# Side-chain swaps in a minibinder against the sorting nexin-3 PX domain

The binder covered a surface on the PX domain of *Mycosarcoma maydis* sorting nexin-3 formed by a helical face, a neighbouring proline-rich loop and the domain's N-terminus. It was a 65-residue minibinder with two helices and a leading loop. Structures and outcomes alike were computed, not measured, so every verdict on binding is a prediction from a modelled interface.

Target sequence: NFLEVEVRSPLTHGVGRKMYTDYEIVTRTNIPAFKLRYSSVRRRYSDFEYFRDILERESTRVNIPPLPGKVFTNRFTDEVIEARREGLERFLQVVAGHPLLQTGSKVMAAFLQDSGWS

Starting binder sequence: QSRRRIEFGSPEWMLAVLEDWLELVEAQAAADEERGASAEERRGRRRRIRWLENEIAHYRELLAQ

Co-folded model of the target and the binder:
């Protein structure tokens, strides 16, 4: 079995206070819990926050990794965006690979593959 | 070549992911001064390094048994 998750292709949207960056999450897998062998969805930082909150509430014996920290200044520089990309990618790899989350985590499959997340 | 022998989700797989992640965060921490990273950013990076070191130690112990 395999699962490959990539976080890539940052795009910044909106103007002013409405500005945000989202990322493409590409998933390739042969694991039956995931409906699609290949998927691509876009997620923003607040989507990851919500997802992590769900995992933490539902996973009483799993040490869920912290997300990359919030940045209040210069959050749209290439350096901040890339540091987040790397951290979010590793976050997903760790949680997706965790044995206590794999068998029961419908929220994982939805987060990685469901275009209607939120 | 032998990359494909590591089974997804195994302790070996998890250790490899965690070690790669730690290397990345350490590189980010080393760059913090040049980037002008805030105190909060630096504290967050140190917190993540500690989390990673603890998880790596856990998996190394598992693999030693």
């Amino acid at each position: 079995n395999f699962l490959e998750v990539e976080v890539r292709s940052p795009l910044t949207h909106g103007v002013g206070r409405k500005m945000y960056t989202d990322y493409e999450i590409v998933t390739r897998t042969n694991i039956p819990a995931f409906k699609l062998r290949y998927s691509s969805v876009r997620r923003r930082y607040s989507d990851f926050e919500y997802f992590r909150d769900i995992l933490e509430r539902e996973s009483t014996r799993v040490n869920i990794p912290p997300l990359p920290g919030k940045v209040f200044t210069n959050r749209f520089t290439d350096e901040v965006i890339e540091a987040r990309r790397e951290g979010l990618e590793r976050f997903l790899q760790v949680v997706a690979g965790h044995p206590l989350l794999q068998t029961g985590s419908k929220v994982m499959a939805a987060f990685l593959q469901d275009s209607g997340w939120s | 070549q032998s990359r494909r022998r590591i089974e997804f989700g195994s302790p070996e797989w998890m250790l490899a992911v965690l070690e790669d992640w730690l290397e990345l965060v350490e590189a980010q921490a080393a760059a913090d001064e040049e980037r002008g990273a805030s105190a909060e950013e630096r504290r967050g990076r140190r917190r993540r390094i500690r989390w990673l070191e603890n998880e790596i130690a856990h998996y190394r112990e598992l693999l030693a048994q």

In the starting model, the binder's Phe8 lay by the target's N-terminus, while its first helix set Trp13, Met14, Trp21, Leu24 and Gln28 along the target surface from Glu86 to His98. From the second helix, Arg48, Trp51 and Glu55 met the target's Asn63–Pro68 loop. All swaps below were made in the binder, each time on the running best, which began as this design.

## p.Met14Phe and p.Leu24Trp

This pair of first-helix swaps outperformed the starting design in silico and became the running best. Phe14 kept methionine's contacts with the target's Val94, Gly97 and His98 and added Pro99. Trp24 spread beyond the target's Glu86 to Ala83, Gly87 and Arg90. The binder's Asp20 gained a salt bridge to Arg90, while its Trp51 lost a hydrogen bond to Asn63. Broad rings probably suited the space beside the target's glycines, though neither swap was tested alone.

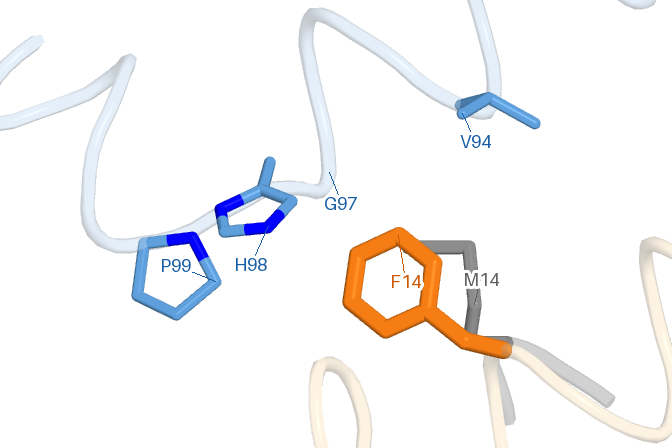
The p.Met14Phe site, with the old side chain in gray, the new one in orange and target Val94, Gly97, His98 and Pro99 in blue. In every panel, a dashed line is a polar contact in that particular model; the text counts only contacts that most of the models share.

## p.Phe14Thr and p.Leu18Thr

With two threonines in the first helix, the variant underperformed the running best by a wide margin in silico. It could not be placed reliably on the target. Phe14 had covered the target's Val94 and Gly97–Pro99, and Leu18 had grazed Val94. Threonine, small, polar and poorly suited to helices, plausibly left that patch uncovered.

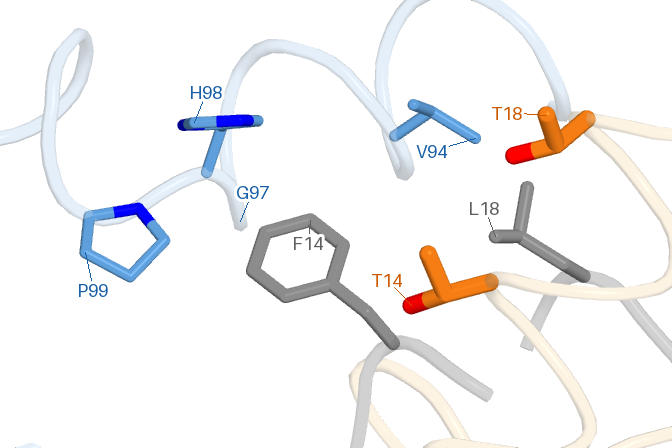
Swaps p.Phe14Thr and p.Leu18Thr beside target Val94, Gly97, His98 and Pro99.

## p.Leu18Val, p.Arg48Tyr and p.Glu55Ala

These swaps heavily underperformed in silico, leaving no dependable model of the complex. Leu18 had brushed the target's Val94, Arg48 had rested on Pro68, and Glu55 had hydrogen-bonded to Asn63. Alanine cannot make that side-chain bond, but its share of the loss could not be separated.

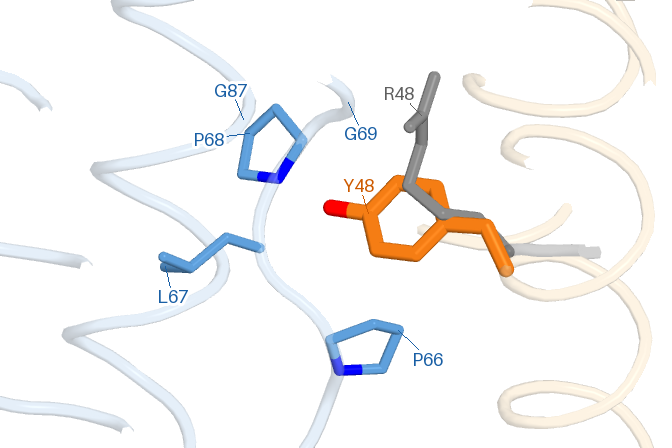
The p.Arg48Tyr site with target Pro66, Leu67, Pro68, Gly69 and Gly87.

## p.Leu18Ile and p.Gln28Tyr

In silico, this variant underperformed the running best. Ile18 touched the target's Val94 as lightly as leucine had, and Tyr28 firmed up a marginal contact with Ala83. The binder's Arg35 gained a salt bridge to Glu79, but its Trp24 came off Arg90. Gains at the edge apparently did not repay that more central loss.

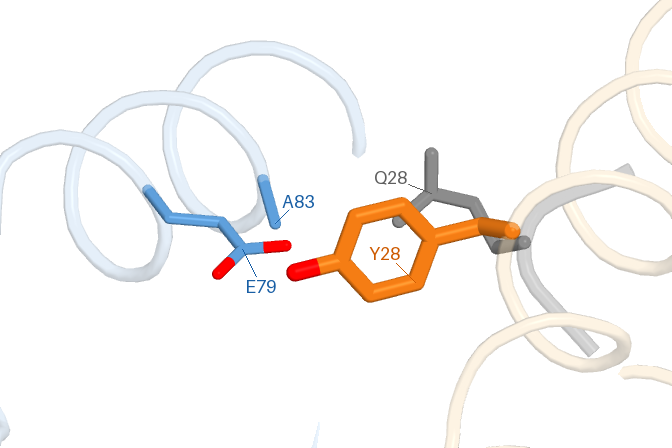
Swap p.Gln28Tyr next to target Glu79 and Ala83.

## p.Phe8Tyr and p.Glu55Leu

The combination underperformed severely in silico, and its position on the target was uncertain. Phe8 had nestled against the target's Leu3, Ile31 and Gly97, a largely nonpolar spot where a hydroxyl might be unwelcome. Leu55 also lacked the polar group needed to bond with the target's Asn63.

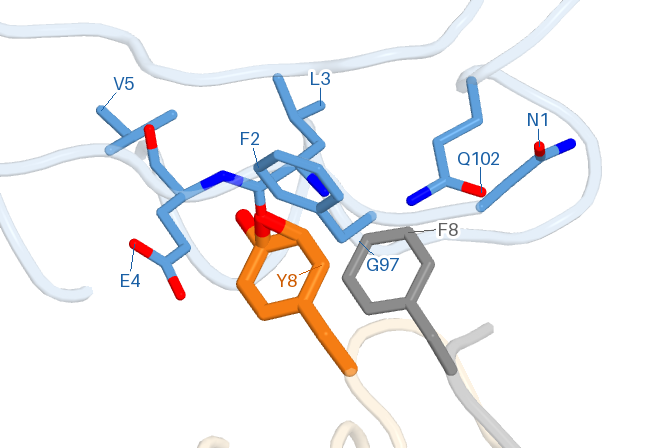
The p.Phe8Tyr site among target Asn1–Val5, Gly97 and Gln102.

## p.Asp20Tyr and p.Gln28Asn

Here the variant greatly underperformed in silico, with no credible binding arrangement. Tyr20 removed the charge that had paired with the target's Arg90. Because the binder's Gln28 had only skimmed Ala83, the lost salt bridge seemed the likelier cause.

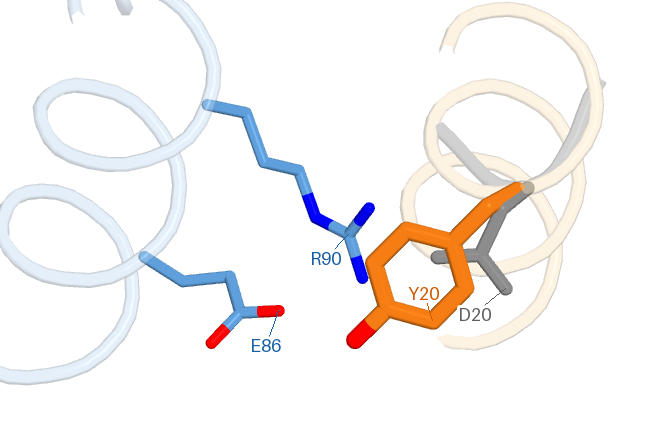
Swap p.Asp20Tyr near target Glu86 and Arg90, with the variant laid onto the earlier design's pose.

## p.Phe8Arg, p.Phe14Leu and p.Asp20Ser

Together, these swaps underperformed markedly in silico and yielded no trustworthy placement. Arg8 put a charge where a ring had met the target's Leu3 and Ile31, Leu14 offered less surface to Val94 and Gly97–Pro99, and Ser20 could not form a salt bridge with Arg90. Any of them might have been responsible.

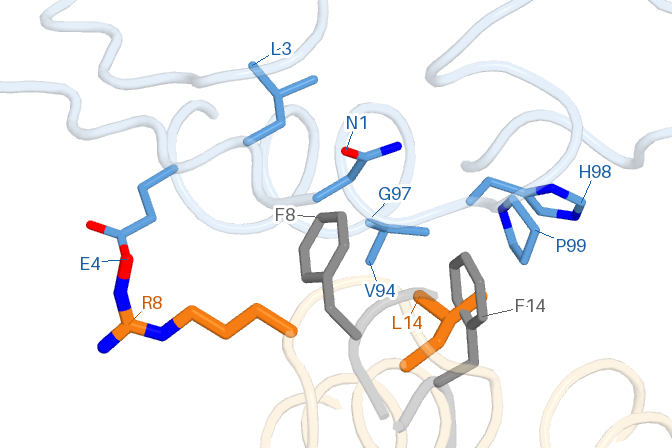
Swaps p.Phe8Arg and p.Phe14Leu with target Asn1, Leu3, Glu4, Val94 and Gly97–Pro99.

## p.Glu40Tyr, p.Glu41Val and p.Arg48His

This set of second-helix swaps outperformed the running best by a wide margin in silico, and all were carried forward. Tyr40 settled against the target's Phe72, which glutamate had scarcely reached. His48 lay on Pro66, whereas arginine had lain on Pro68. Val41 made no lasting contact, giving up a faint one with the target's Val80. Rings pair well with phenylalanine and proline, which may explain the gain, although no swap was isolated.

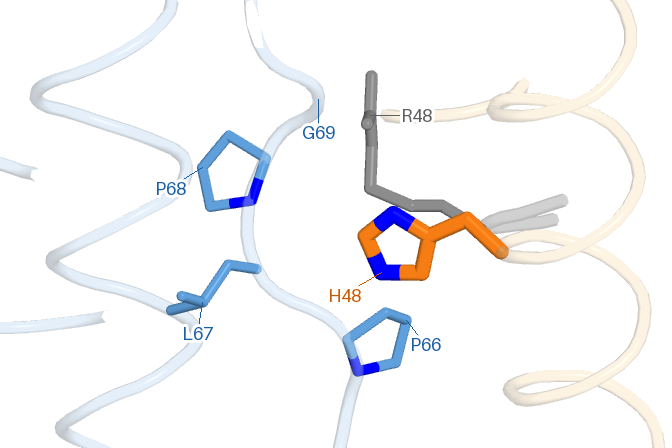
The p.Arg48His site along target Pro66, Leu67, Pro68 and Gly69.

## p.Trp21Gln and p.Trp51Pro

Replacing both tryptophans gave a variant that underperformed drastically in silico and could not be positioned with confidence. Trp21 had bridged the target's Pro65, Arg90, Phe91 and Val94, and Trp51 had lain along Asn63–Pro66. Both broad nonpolar surfaces were gone, and proline may also have distorted the binder's second helix.

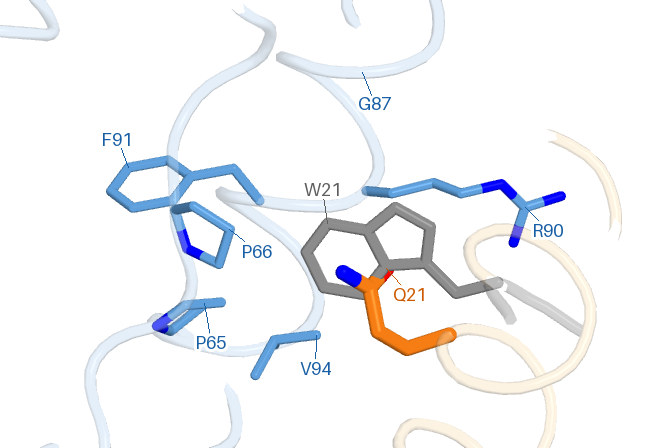
Swap p.Trp21Gln facing target Pro65, Pro66, Gly87, Arg90, Phe91 and Val94.

## p.Trp24Asn, p.Trp51Tyr and p.Glu55Thr

The triple variant underperformed in silico. Asn24 only grazed the target's Arg90, where tryptophan had covered Glu86, Gly87 and Arg90. Tyr51 kept the Asn63–Pro66 contacts and added a hydrogen bond to the Asn63 backbone, while Thr55 still bonded to Asn63.

The binder shifted, its Ser38 bonding to the target's Glu79 and its Tyr40 to the Gly69 backbone. Meanwhile Phe14, Trp21 and Tyr40 left the target's Gly97, Phe91 and Phe72, respectively. The new hydrogen bonds seemingly could not replace the lost packing.

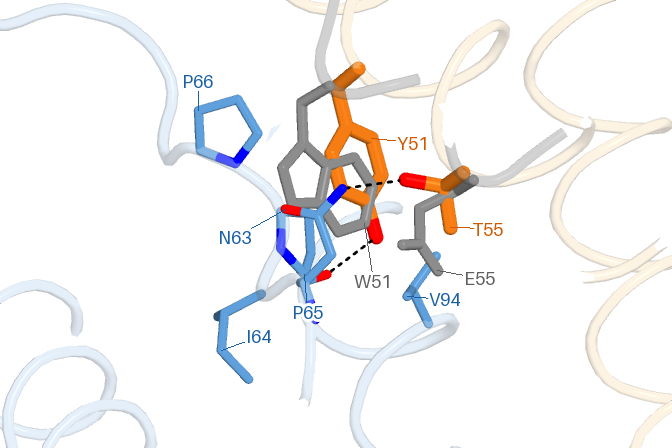
Swaps p.Trp51Tyr and p.Glu55Thr with target Asn63–Pro66 and Val94.

## p.Trp24Met and p.Glu55Trp

In silico, this pair strongly underperformed the running best. Met24 held the target's Glu86 but not Gly87 or Arg90, and Trp55 leaned on Asn63 without the former hydrogen bond. The binder's Phe14 also slipped off Pro99. A narrow side chain probably could not stand in for the flat ring at position 24.

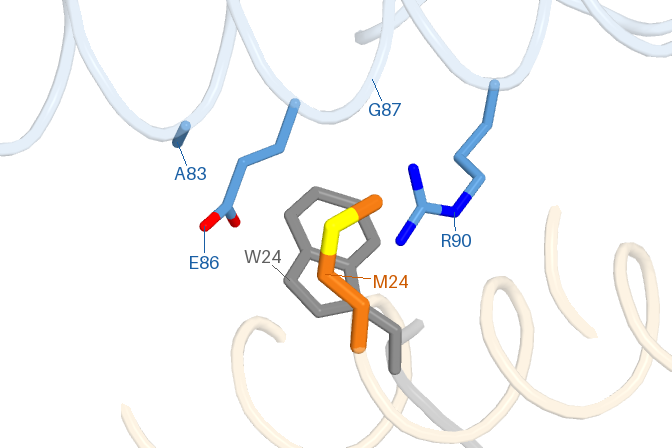
The p.Trp24Met site over target Ala83, Glu86, Gly87 and Arg90.

## p.Asp20Arg and p.Tyr40Phe

This variant underperformed by a large margin in silico. Arg20 replaced the salt bridge with a positive charge close to the target's Arg90, and the binder's Trp24 lost contact with Gly87 and Arg90. Phe40 retained the contact with the target's Phe72, so repulsion was the more plausible explanation.

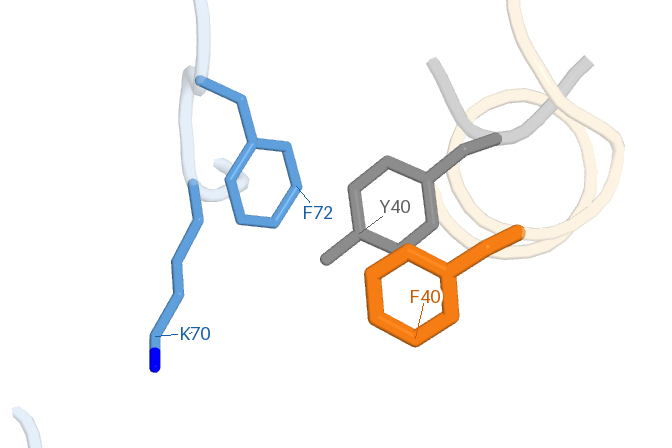
Swap p.Tyr40Phe beside target Lys70 and Phe72.

## p.Gly9Asn and p.Phe14Ser

The two swaps underperformed sharply in silico, giving no reliable complex. Gly9, in the binder's leading loop, had passed lightly by the target's Gly97 and Pro99, where a side chain might have been crowded. Ser14 was presumably too small to cover Gly97–Pro99 as phenylalanine had.

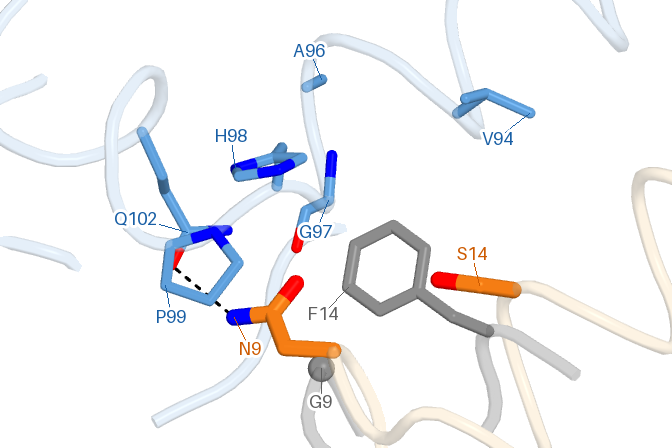
Swaps p.Phe14Ser and p.Gly9Asn with target Val94, Ala96–Pro99 and Gln102.

## p.Trp24Arg and p.Glu55Arg

With two added arginines, the variant vastly underperformed in silico and its binding mode was unresolved. Arg24 replaced the ring over the target's Glu86, Gly87 and Arg90, and may have been repelled by Arg90 despite the nearby acid. Arg55 replaced the acceptor that had bonded to the target's Asn63 with a longer hydrogen-bond donor.

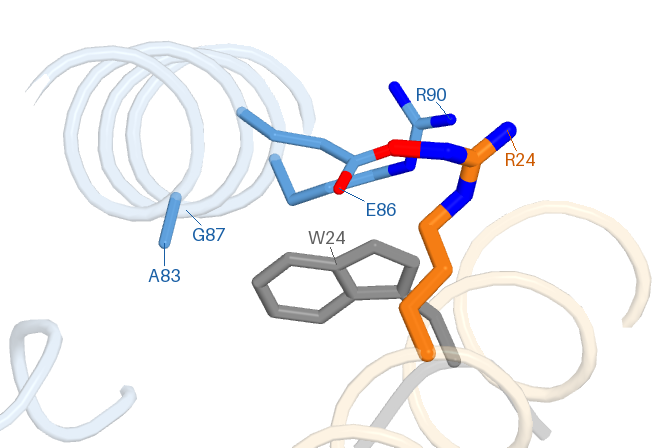
The p.Trp24Arg site with target Ala83, Glu86, Gly87 and Arg90.

## p.His48Asn and p.Tyr59Ser

These second-helix swaps substantially underperformed in silico. Asn48 hardly reached the target's Pro66, on which histidine had rested, and Ser59 lost tyrosine's slight contact with His98. The binder moved, gaining hydrogen bonds from its Ser38 to Glu79 and from its Tyr40 to the Gly69 backbone. However, its Phe14 left Gly97, Trp21 left Pro65, and Asp20 lost the salt bridge to Arg90. The missing rings may have helped hold the binder in register.

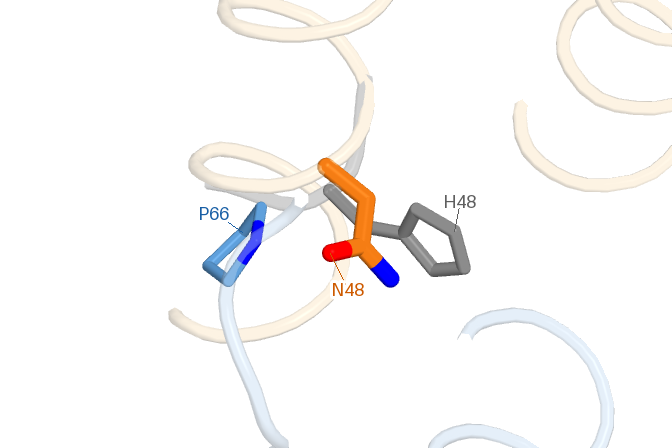
Swap p.His48Asn at target Pro66, with the old binder laid onto the new pose.

## p.Phe8Leu and p.Trp21Phe

This variant outperformed the running best in silico and took its place. Leu8 kept the target's Phe2 and Leu3, gave up Gly97 and gained Asn1 and Ile31. Phe21 released Pro65 but stayed against Arg90, Phe91 and Val94, and the binder's Trp24 gained a hydrogen bond to Glu86. Smaller, still hydrophobic side chains may have seated the binder more comfortably, though their separate effects were unknown.

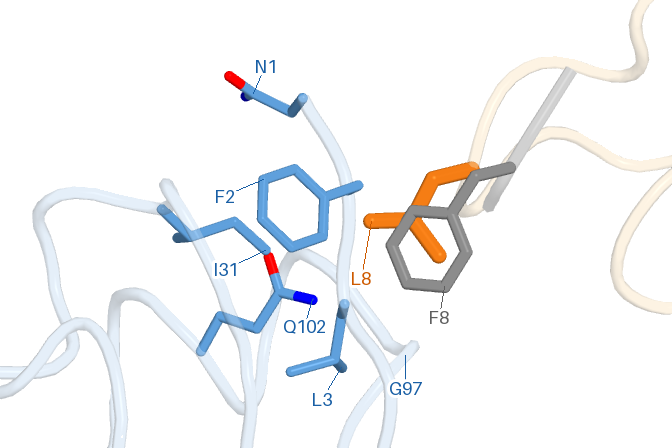
The p.Phe8Leu site among target Asn1, Phe2, Leu3, Ile31, Gly97 and Gln102.

## p.Leu18Phe and p.Asp20Asn

Against the updated running best, this pair underperformed in silico. Phe18 lay on the target's Val94 much as leucine had, while Asn20 reduced the salt bridge with Arg90 to a hydrogen bond. The weaker pairing probably contributed. The binder's Leu8 also lost the target's Leu3 and Ile31, a change the local contacts did not explain.

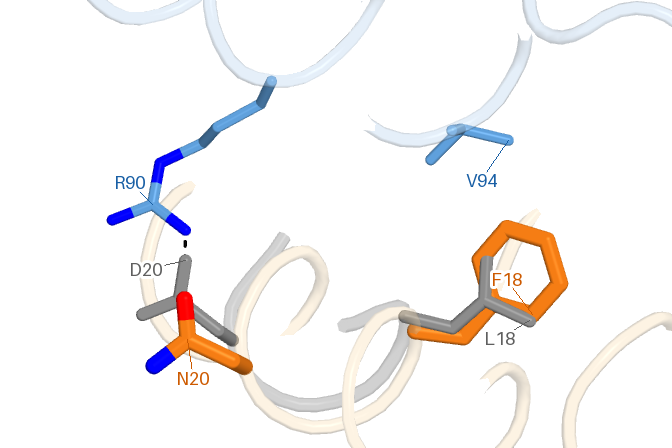
Swaps p.Asp20Asn and p.Leu18Phe with target Arg90 and Val94.

## The resulting design and the target's preferences

The best design overall carried p.Phe8Leu, p.Met14Phe, p.Trp21Phe, p.Leu24Trp, p.Glu40Tyr, p.Glu41Val and p.Arg48His. It far outperformed the starting design in silico, with a confidently predicted interface.

Final binder sequence: QSRRRIELGSPEWFLAVLEDFLEWVEAQAAADEERGASAYVRRGRRRHIRWLENEIAHYRELLAQ

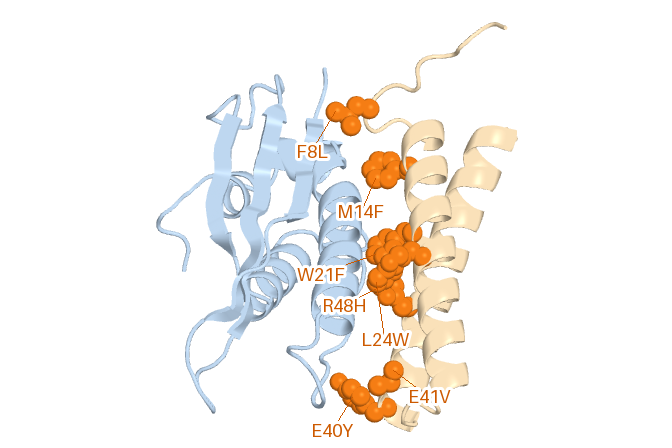
The whole final complex, with the target in pale blue, the binder in pale orange and side chains that differ from the start as orange spheres.

Because the swaps came in groups, the preferences at single positions remained inferences. Along the binder's first helix, the predictions favored aromatic cover: Phe14 against the target's Val94, His98 and Pro99, Phe21 against Arg90, Phe91 and Val94, and Trp24 across Ala83, Glu86, Gly87 and Arg90. Trp13 and Leu18 added contacts with the target's Gly97 and Val94, and Asp20 supplied a negative charge opposite Arg90.

Elsewhere, they favored a nonpolar Leu8 by the target's N-terminus and Ile31, and rings along the second helix: Tyr40 on the target's Phe72, His48 on Pro66 and Trp51 along Asn63–Pro66. At position 55 they favored a hydrogen-bond partner for Asn63, best supplied by glutamate.

The predictions disfavored positive charge near the target's Arg90, loss of the acid at binder position 20, small or polar replacements for the first helix's aromatic residues, and proline within the second helix. Extra polar contacts at the rim did not compensate in the models when central packing was lost.